Designing a nanobody against S-methyl-5-thioribose-1-phosphate isomerase

The surface this nanobody covers lies near the C-terminal end of the target, S-methyl-5-thioribose-1-phosphate isomerase. It consists of a short turn, the β-strand and loop that follow it, and one face of a nearby helix. The sequence shown may be only one domain of the enzyme.

Target sequence: MKTGAVQWVIVGADRICANGDTANKIGTYQLAIAARHHGVRFMVVAPSSTVDMETVDGSQIEIEQRDPGELYGVGGTRTVAEGIAAWNPVFDVTPGELIDAIVTERGVILIPTVASMRAAFGG

Starting nanobody: QVQLVESGGGLVQAGGSLKVSCAASGRTSSIGIMAWFRQAPGKEREFVSGINTRGIAVYADSVKGRFTISRDNTKNTVSLQMDSLKPEDTAVYYCAALSPEYYFGFYAKDYDYWGQGTQVTVSS

Backbone model:
Amino acid sequence: MKTGAVQWVIVGADRICANGDTANKIGTYQLAIAARHHGVRFMVVAPSSTVDMETVDGSQIEIEQRDPGELYGVGGTRTVAEGIAAWNPVFDVTPGELIDAIVTERGVILIPTVASMRAAFGG
Amino acid sequence: QVQLVESGGGLVQAGGSLKVSCAASGRTSSIGIMAWFRQAPGKEREFVSGINTRGIAVYADSVKGRFTISRDNTKNTVSLQMDSLKPEDTAVYYCAALSPEYYFGFYAKDYDYWGQGTQVTVSS
Repeated sequence: MKTGAVQWVIVGADRICANGDTANKIGTYQLAIAARHHGVRFMVVAPSSTVDMETVDGSQIEIEQRDPGELYGVGGTRTVAEGIAAWNPVFDVTPGELIDAIVTERGVILIPTVASMRAAFGG
Repeated sequence: QVQLVESGGGLVQAGGSLKVSCAASGRTSSIGIMAWFRQAPGKEREFVSGINTRGIAVYADSVKGRFTISRDNTKNTVSLQMDSLKPEDTAVYYCAALSPEYYFGFYAKDYDYWGQGTQVTVSS
């Protein structure tokens, strides 16, 4: 820990969105909620390569997980056969508002927001 | 424009303490992060510690627990108290400044303004 005696929960990430929303293994979101409830700070530690500034927020990741091989949504329609439409998420998404710091090899982002993420990774 | 001037460097024996300081002048209201980097002979500049306007500090692992950064927003100064000094702490210590307040960059290229440096030498 680099911030003194403050208690931190530390997790990894598979993907970090432009607003700080973070996809990680199932259970990460619940851990972030528990940390906030108990006044424990929540830190994401990951390589800068996990930061995807082209993905606006975590809702896009949730859409991709539901059917990664098919199109969802407005403007596109695909028929999914009965029996294969089961929801089976591999990752959950923790909103950036529950994350107190993002740490990469490039630096530390406190209070991840669209603005702070853009300052660190945007152009 | 912002000018940064370091002071307080010198020679100290291993196990000793030293305090370096940096005064900012000019357009200081634009400074979000004030940081210390150091450069040992033959090595690249490395991040030592940084502090934002709200007093939140970040430390490199190699100095955590031994170094303490502090900032006086009224005087626009940052100080680095260096305790339990080791010969490997020998370097030129540079003050640096960065406009965004919530991003502590670890690379020299992240910082907009630089001082000229102050030599710290730790003898065994």

Residues are numbered sequentially along each chain, not by an antibody scheme. All structures and binding effects here come from computation, not experiment.

At the start, the binder's CDR3 loop makes most of the contacts. Its Y102, F104 and F106 form backbone-to-backbone hydrogen bonds with the target's L110, V108 and R106 respectively, much as neighbouring strands pair in a sheet. The binder's Y103 and P100 reach the target helix, Y107 lies against the target's R106, and I56 in CDR2 touches the target's L110. Each round mutates the binder and compares the result with the baseline, the best design up to that point.

Round 1. The mutation is F106W, and computed binding goes down. The binder's F106 lies over the target's R106, G107 and V108 while hydrogen bonding to the R106 backbone. With tryptophan there, the model cannot place the binder reliably. Glycine has no side chain, so a flat ring can approach it closely, but the larger indole may fit this spot less well. The baseline is unchanged.

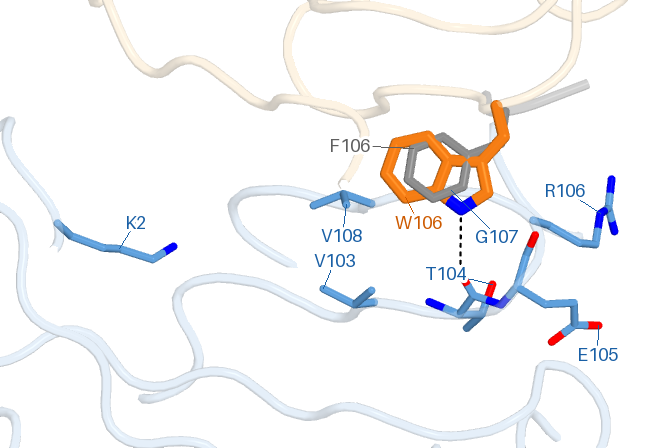
Close-up of F106W near target residues E105 to V108, with the old side chain in gray, the new one in orange and the target's residues in blue. Only one of the repeated predictions is pictured each time, with dashes for its possible hydrogen bonds; the discussion ignores those that don't recur across predictions.

Round 2. With Y103H, the nanobody is less likely to bind, by the model. Y103 hydrogen bonds to the backbone of the target's R106 and rests against G107, I109 and A120, spanning strand and helix. The histidine variant has no dependable predicted arrangement. A smaller, more polar ring probably covers this nonpolar patch less well, and tyrosine stays.

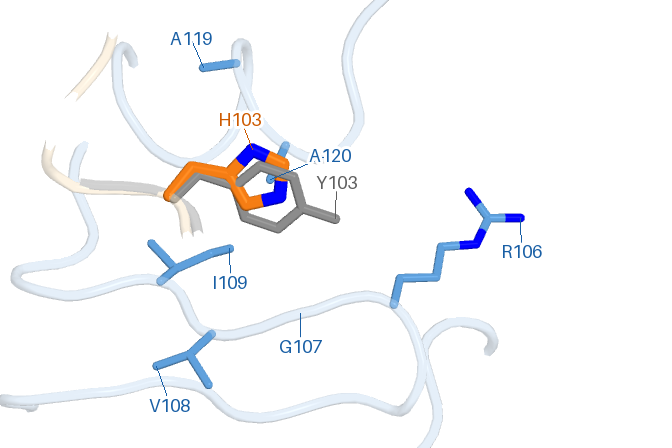
Y103H shown with target residues R106 to I109, A119 and A120.

Round 3. F104N sends computed binding sharply down. F104 pairs its backbone with the target's V108 and lays its ring against V108 and L110. Asparagine could in principle keep the backbone bond, yet the model no longer settles on a bound position. A small polar amide is presumably a poor partner for two branched hydrocarbon side chains. The mutation is dropped.

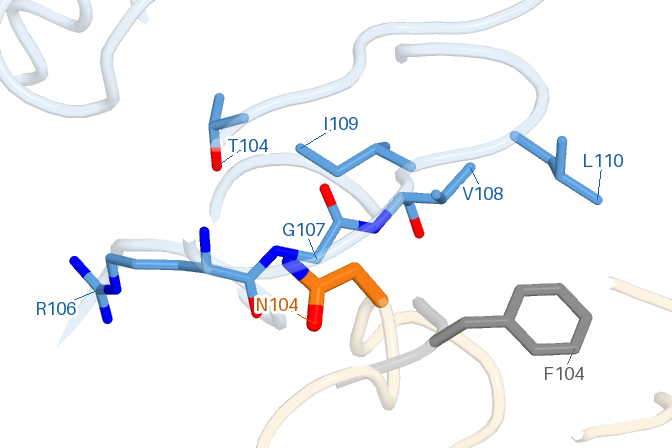
F104N, laid onto the earlier design's pose, with target residues including V108 and L110.

Round 4. F104S leaves the nanobody much less likely to bind, by the model. Serine offers even less surface than asparagine to replace the ring on the target's V108 and L110, and again the complex is uncertain. The two results together suggest that the backbone pairing needs support from nonpolar side-chain contact. F104 is kept.

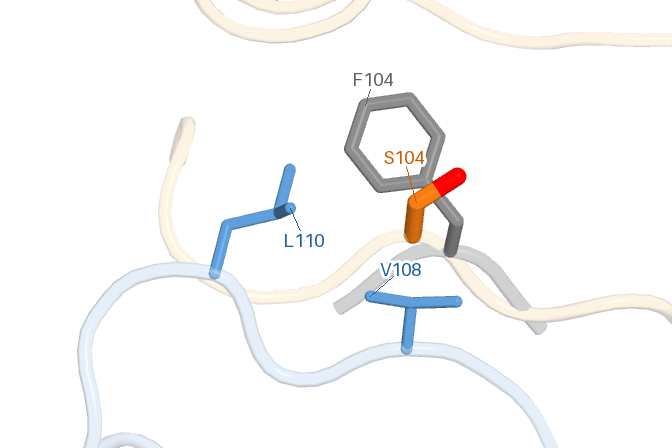
F104S beside the target's V108 and L110.

Round 5. Y103M and F106S are made together, and computed binding drops steeply. Methionine replaces the ring that spans the target's G107, I109 and A120, while serine replaces the one over R106 to V108. No reliable docking emerges. Losing two aromatic contacts at once is a plausible cause, but the damage cannot be apportioned, and neither mutation is carried forward.

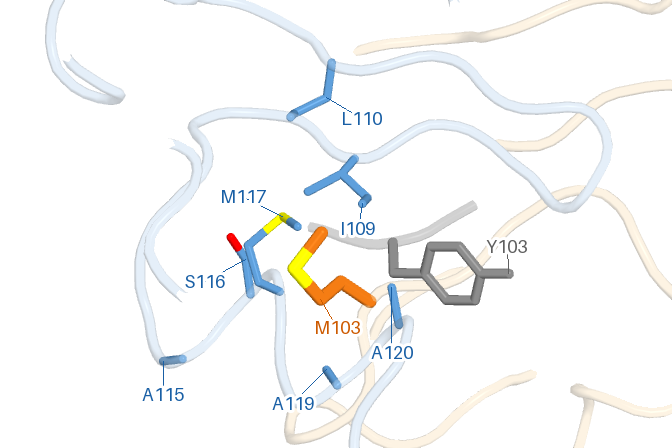
Y103M, laid onto the earlier design's pose, near target residues including I109, S116, A119 and A120.

Round 6. Next comes P100E, and computed binding goes up. Proline touches A119 on the target helix, and glutamate does the same, with no new salt bridge or hydrogen bond. The contacts therefore do not explain the gain. One possibility is that removing proline's backbone constraint lets CDR3 settle more comfortably. E100 joins the baseline.

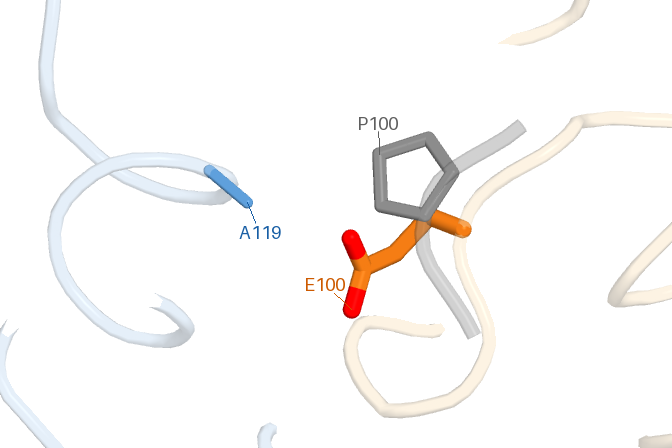
P100E next to the target's A119.

Round 7. L98S and Y103W together make the nanobody more likely to bind, by the model. Position 98 has no consistent contact with the target as either leucine or serine. At 103, tryptophan gives up tyrosine's hydrogen bond to the target's R106 backbone, but keeps the contacts with G107, I109, A119 and A120 and adds packing against R106 and V108. A broad indole seems well suited to this stretch of small and nonpolar residues. However, S98 could act indirectly on the loop, so the gain belongs to the pair. Both enter the baseline.

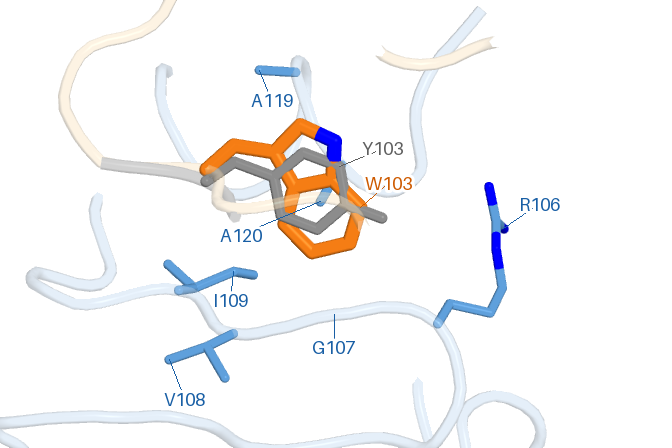
Y103W with target residues R106 to I109, A119 and A120.

Round 8. F106W is tried on the updated baseline, and computed binding falls. This time the model does place the binder, and tryptophan keeps phenylalanine's backbone bond to the target's R106 and its contacts with R106, G107 and V108. The losses are elsewhere: the binder's V58 leaves the target's V108, and its Y107 no longer packs against R106. The bigger ring may disturb its neighbours without reaching any new target residue. F106 remains.

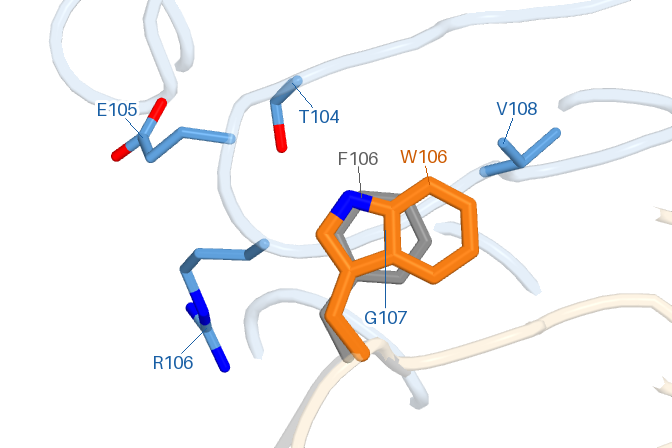
F106W against target residues T104 to V108.

Round 9. Combining F106L with D110L makes the nanobody far less likely to bind, by the model. The binder's F106 covers the target's R106 to V108, whereas its D110 only grazes R106. The double mutant cannot be positioned with any certainty. Leucine is nonpolar but lacks a flat face, which may matter at 106, although the effect of D110L is not separated here. Both are discarded.

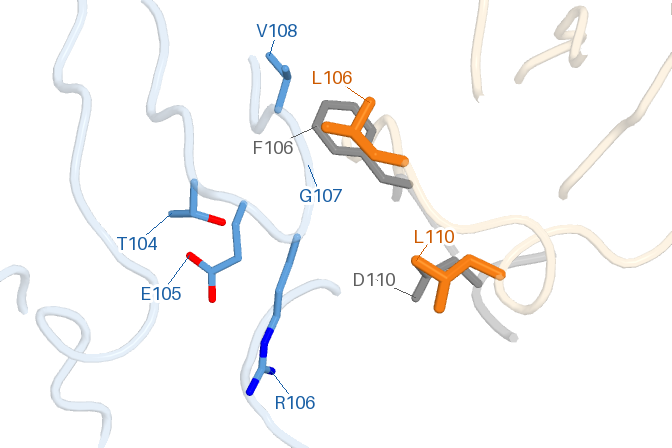
F106L and D110L with target residues T104 to V108.

Round 10. D110F leaves computed binding about level. Aspartate brushes the target's R106, and phenylalanine brushes R106 and A120, while the binder's Y107 gains a hydrogen bond to the target's E105 backbone. These additions bring no net benefit, and the baseline keeps D110. The result suggests that the negative charge is dispensable, and that round 9 may owe more to the change at 106, though leucine at 110 was never tested alone.

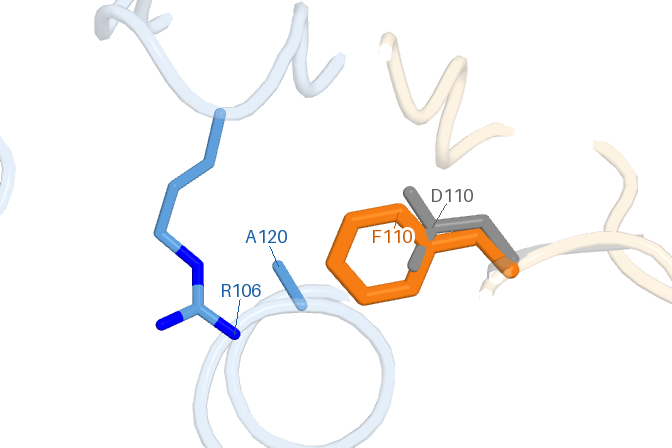
D110F near the target's R106 and A120.

Round 11. With I56M in CDR2, computed binding rises. Isoleucine contacts only the target's L110, while methionine reaches both L110 and I111. The binder's V58 also gains a contact with L110. A longer, unbranched and flexible side chain can plausibly follow this nonpolar surface further than isoleucine does. M56 becomes part of the baseline.

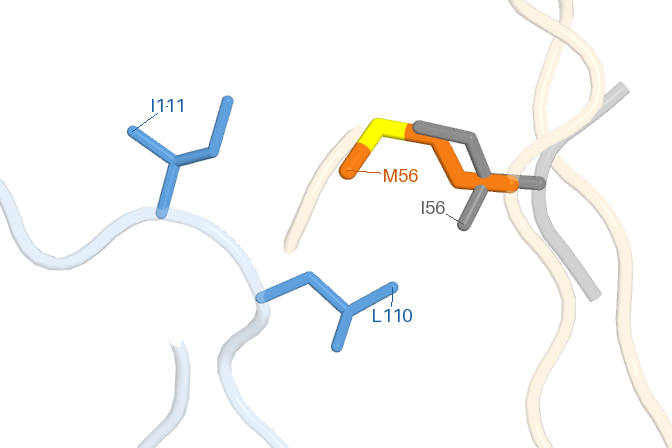
I56M beside the target's L110 and I111.

Round 12. After Y107S, the nanobody is about as likely to bind as before, by the model. Tyrosine rests on the target's R106, which serine hardly reaches. Meanwhile the binder's K109 is no longer close to that arginine, easing an encounter between two positive charges. The effects may cancel, or both may be minor. Y107 is retained.

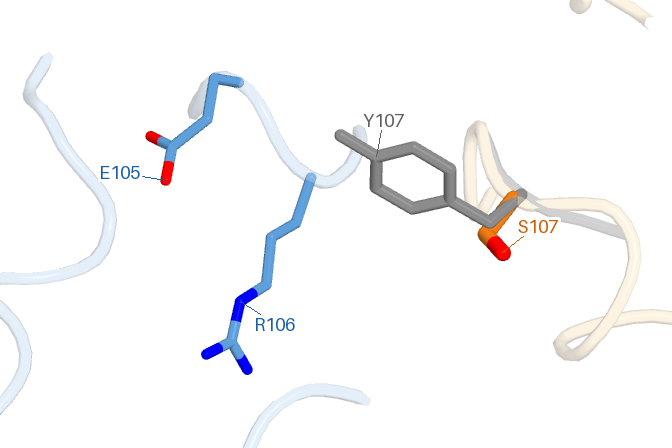
Y107S with the target's E105 and R106.

Round 13. The pair W103S and F104N brings computed binding down heavily. W103 covers the target's R106 to I109 along with A119 and A120, and F104 covers V108 and L110. With small polar residues in both places, the model finds no convincing complex. F104N was already very costly alone in round 3, so this says little about serine at 103 by itself. The baseline stands.

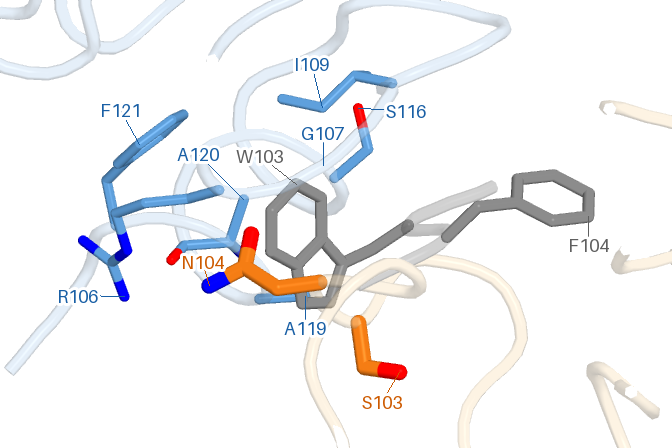
W103S and F104N, laid onto the earlier design's pose, with target residues including R106, G107, I109, A119 and A120.

Round 14. Y102V with W103F makes the nanobody much less likely to bind, by the model. Valine preserves the backbone bond to the target's L110 and the contact with I111, and adds one with S116. Phenylalanine at 103 keeps R106, G107 and A120 but loses V108, I109 and A119, and the binder's E100 also parts from A119. Reduced coverage between strand and helix is a reasonable explanation, though neither mutation is isolated. Neither is kept.

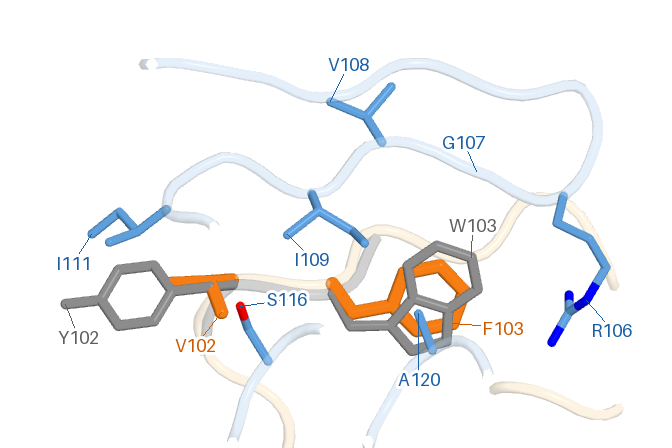
Y102V and W103F with target residues R106 to I109, I111, S116 and A120.

Round 15. R54L and Y107E together leave computed binding essentially unchanged. The binder's R54 only skims the target's I111, and leucine makes no lasting contact. Glutamate at 107 loses tyrosine's contact with the target's R106 and forms no salt bridge, despite the opposite charges. As in round 12, the ring at 107 appears expendable. The baseline is left as it is.

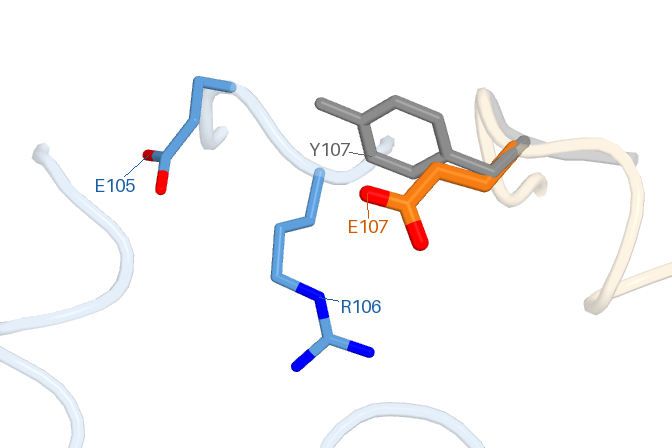
Y107E near the target's E105 and R106.

The best design is the one from round 11, carrying I56M, L98S, P100E and Y103W. Its computed binding is far above that of the starting nanobody, and its interface is predicted with confidence.

Final nanobody: QVQLVESGGGLVQAGGSLKVSCAASGRTSSIGIMAWFRQAPGKEREFVSGINTRGMAVYADSVKGRFTISRDNTKNTVSLQMDSLKPEDTAVYYCAASSEEYWFGFYAKDYDYWGQGTQVTVSS

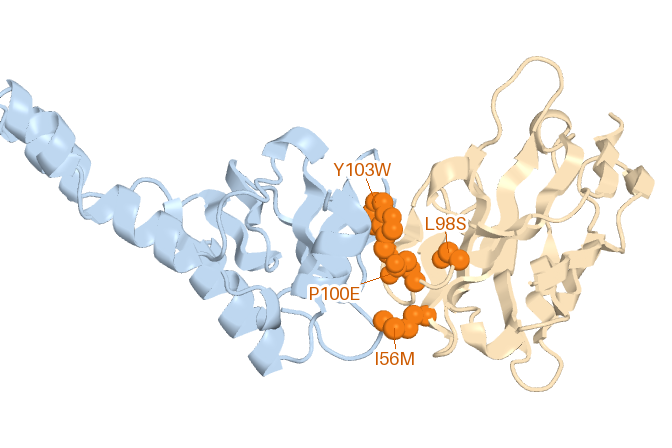
The whole final complex, with the target in pale blue, the binder in pale orange and the side chains that differ from the start as orange spheres.

For this target, the predictions favor a CDR3 that pairs its backbone with the target's R106, V108 and L110 through binder positions 106, 104 and 102, with aromatic rings covering the surface alongside. Position 103 does best with a large ring between strand and helix, namely tryptophan, tested together with S98. Position 104 favors phenylalanine against the target's V108 and L110, and 106 favors phenylalanine over R106 to V108. Tyrosine is the supported choice at 102. In CDR2, methionine at 56 and valine at 58 extend the nonpolar cover across the target's V108, L110 and I111, and in CDR3 glutamate is preferred to proline at 100.

The predictions argue against small polar residues at 104, histidine at 103 and tryptophan at 106, and every combination that shrank the ring at 103 or 106 fared badly. Binder positions 54, 107 and 110 look more tolerant, but the mutations tried there bring no predicted gain, even with an opposite charge placed near the target's R106.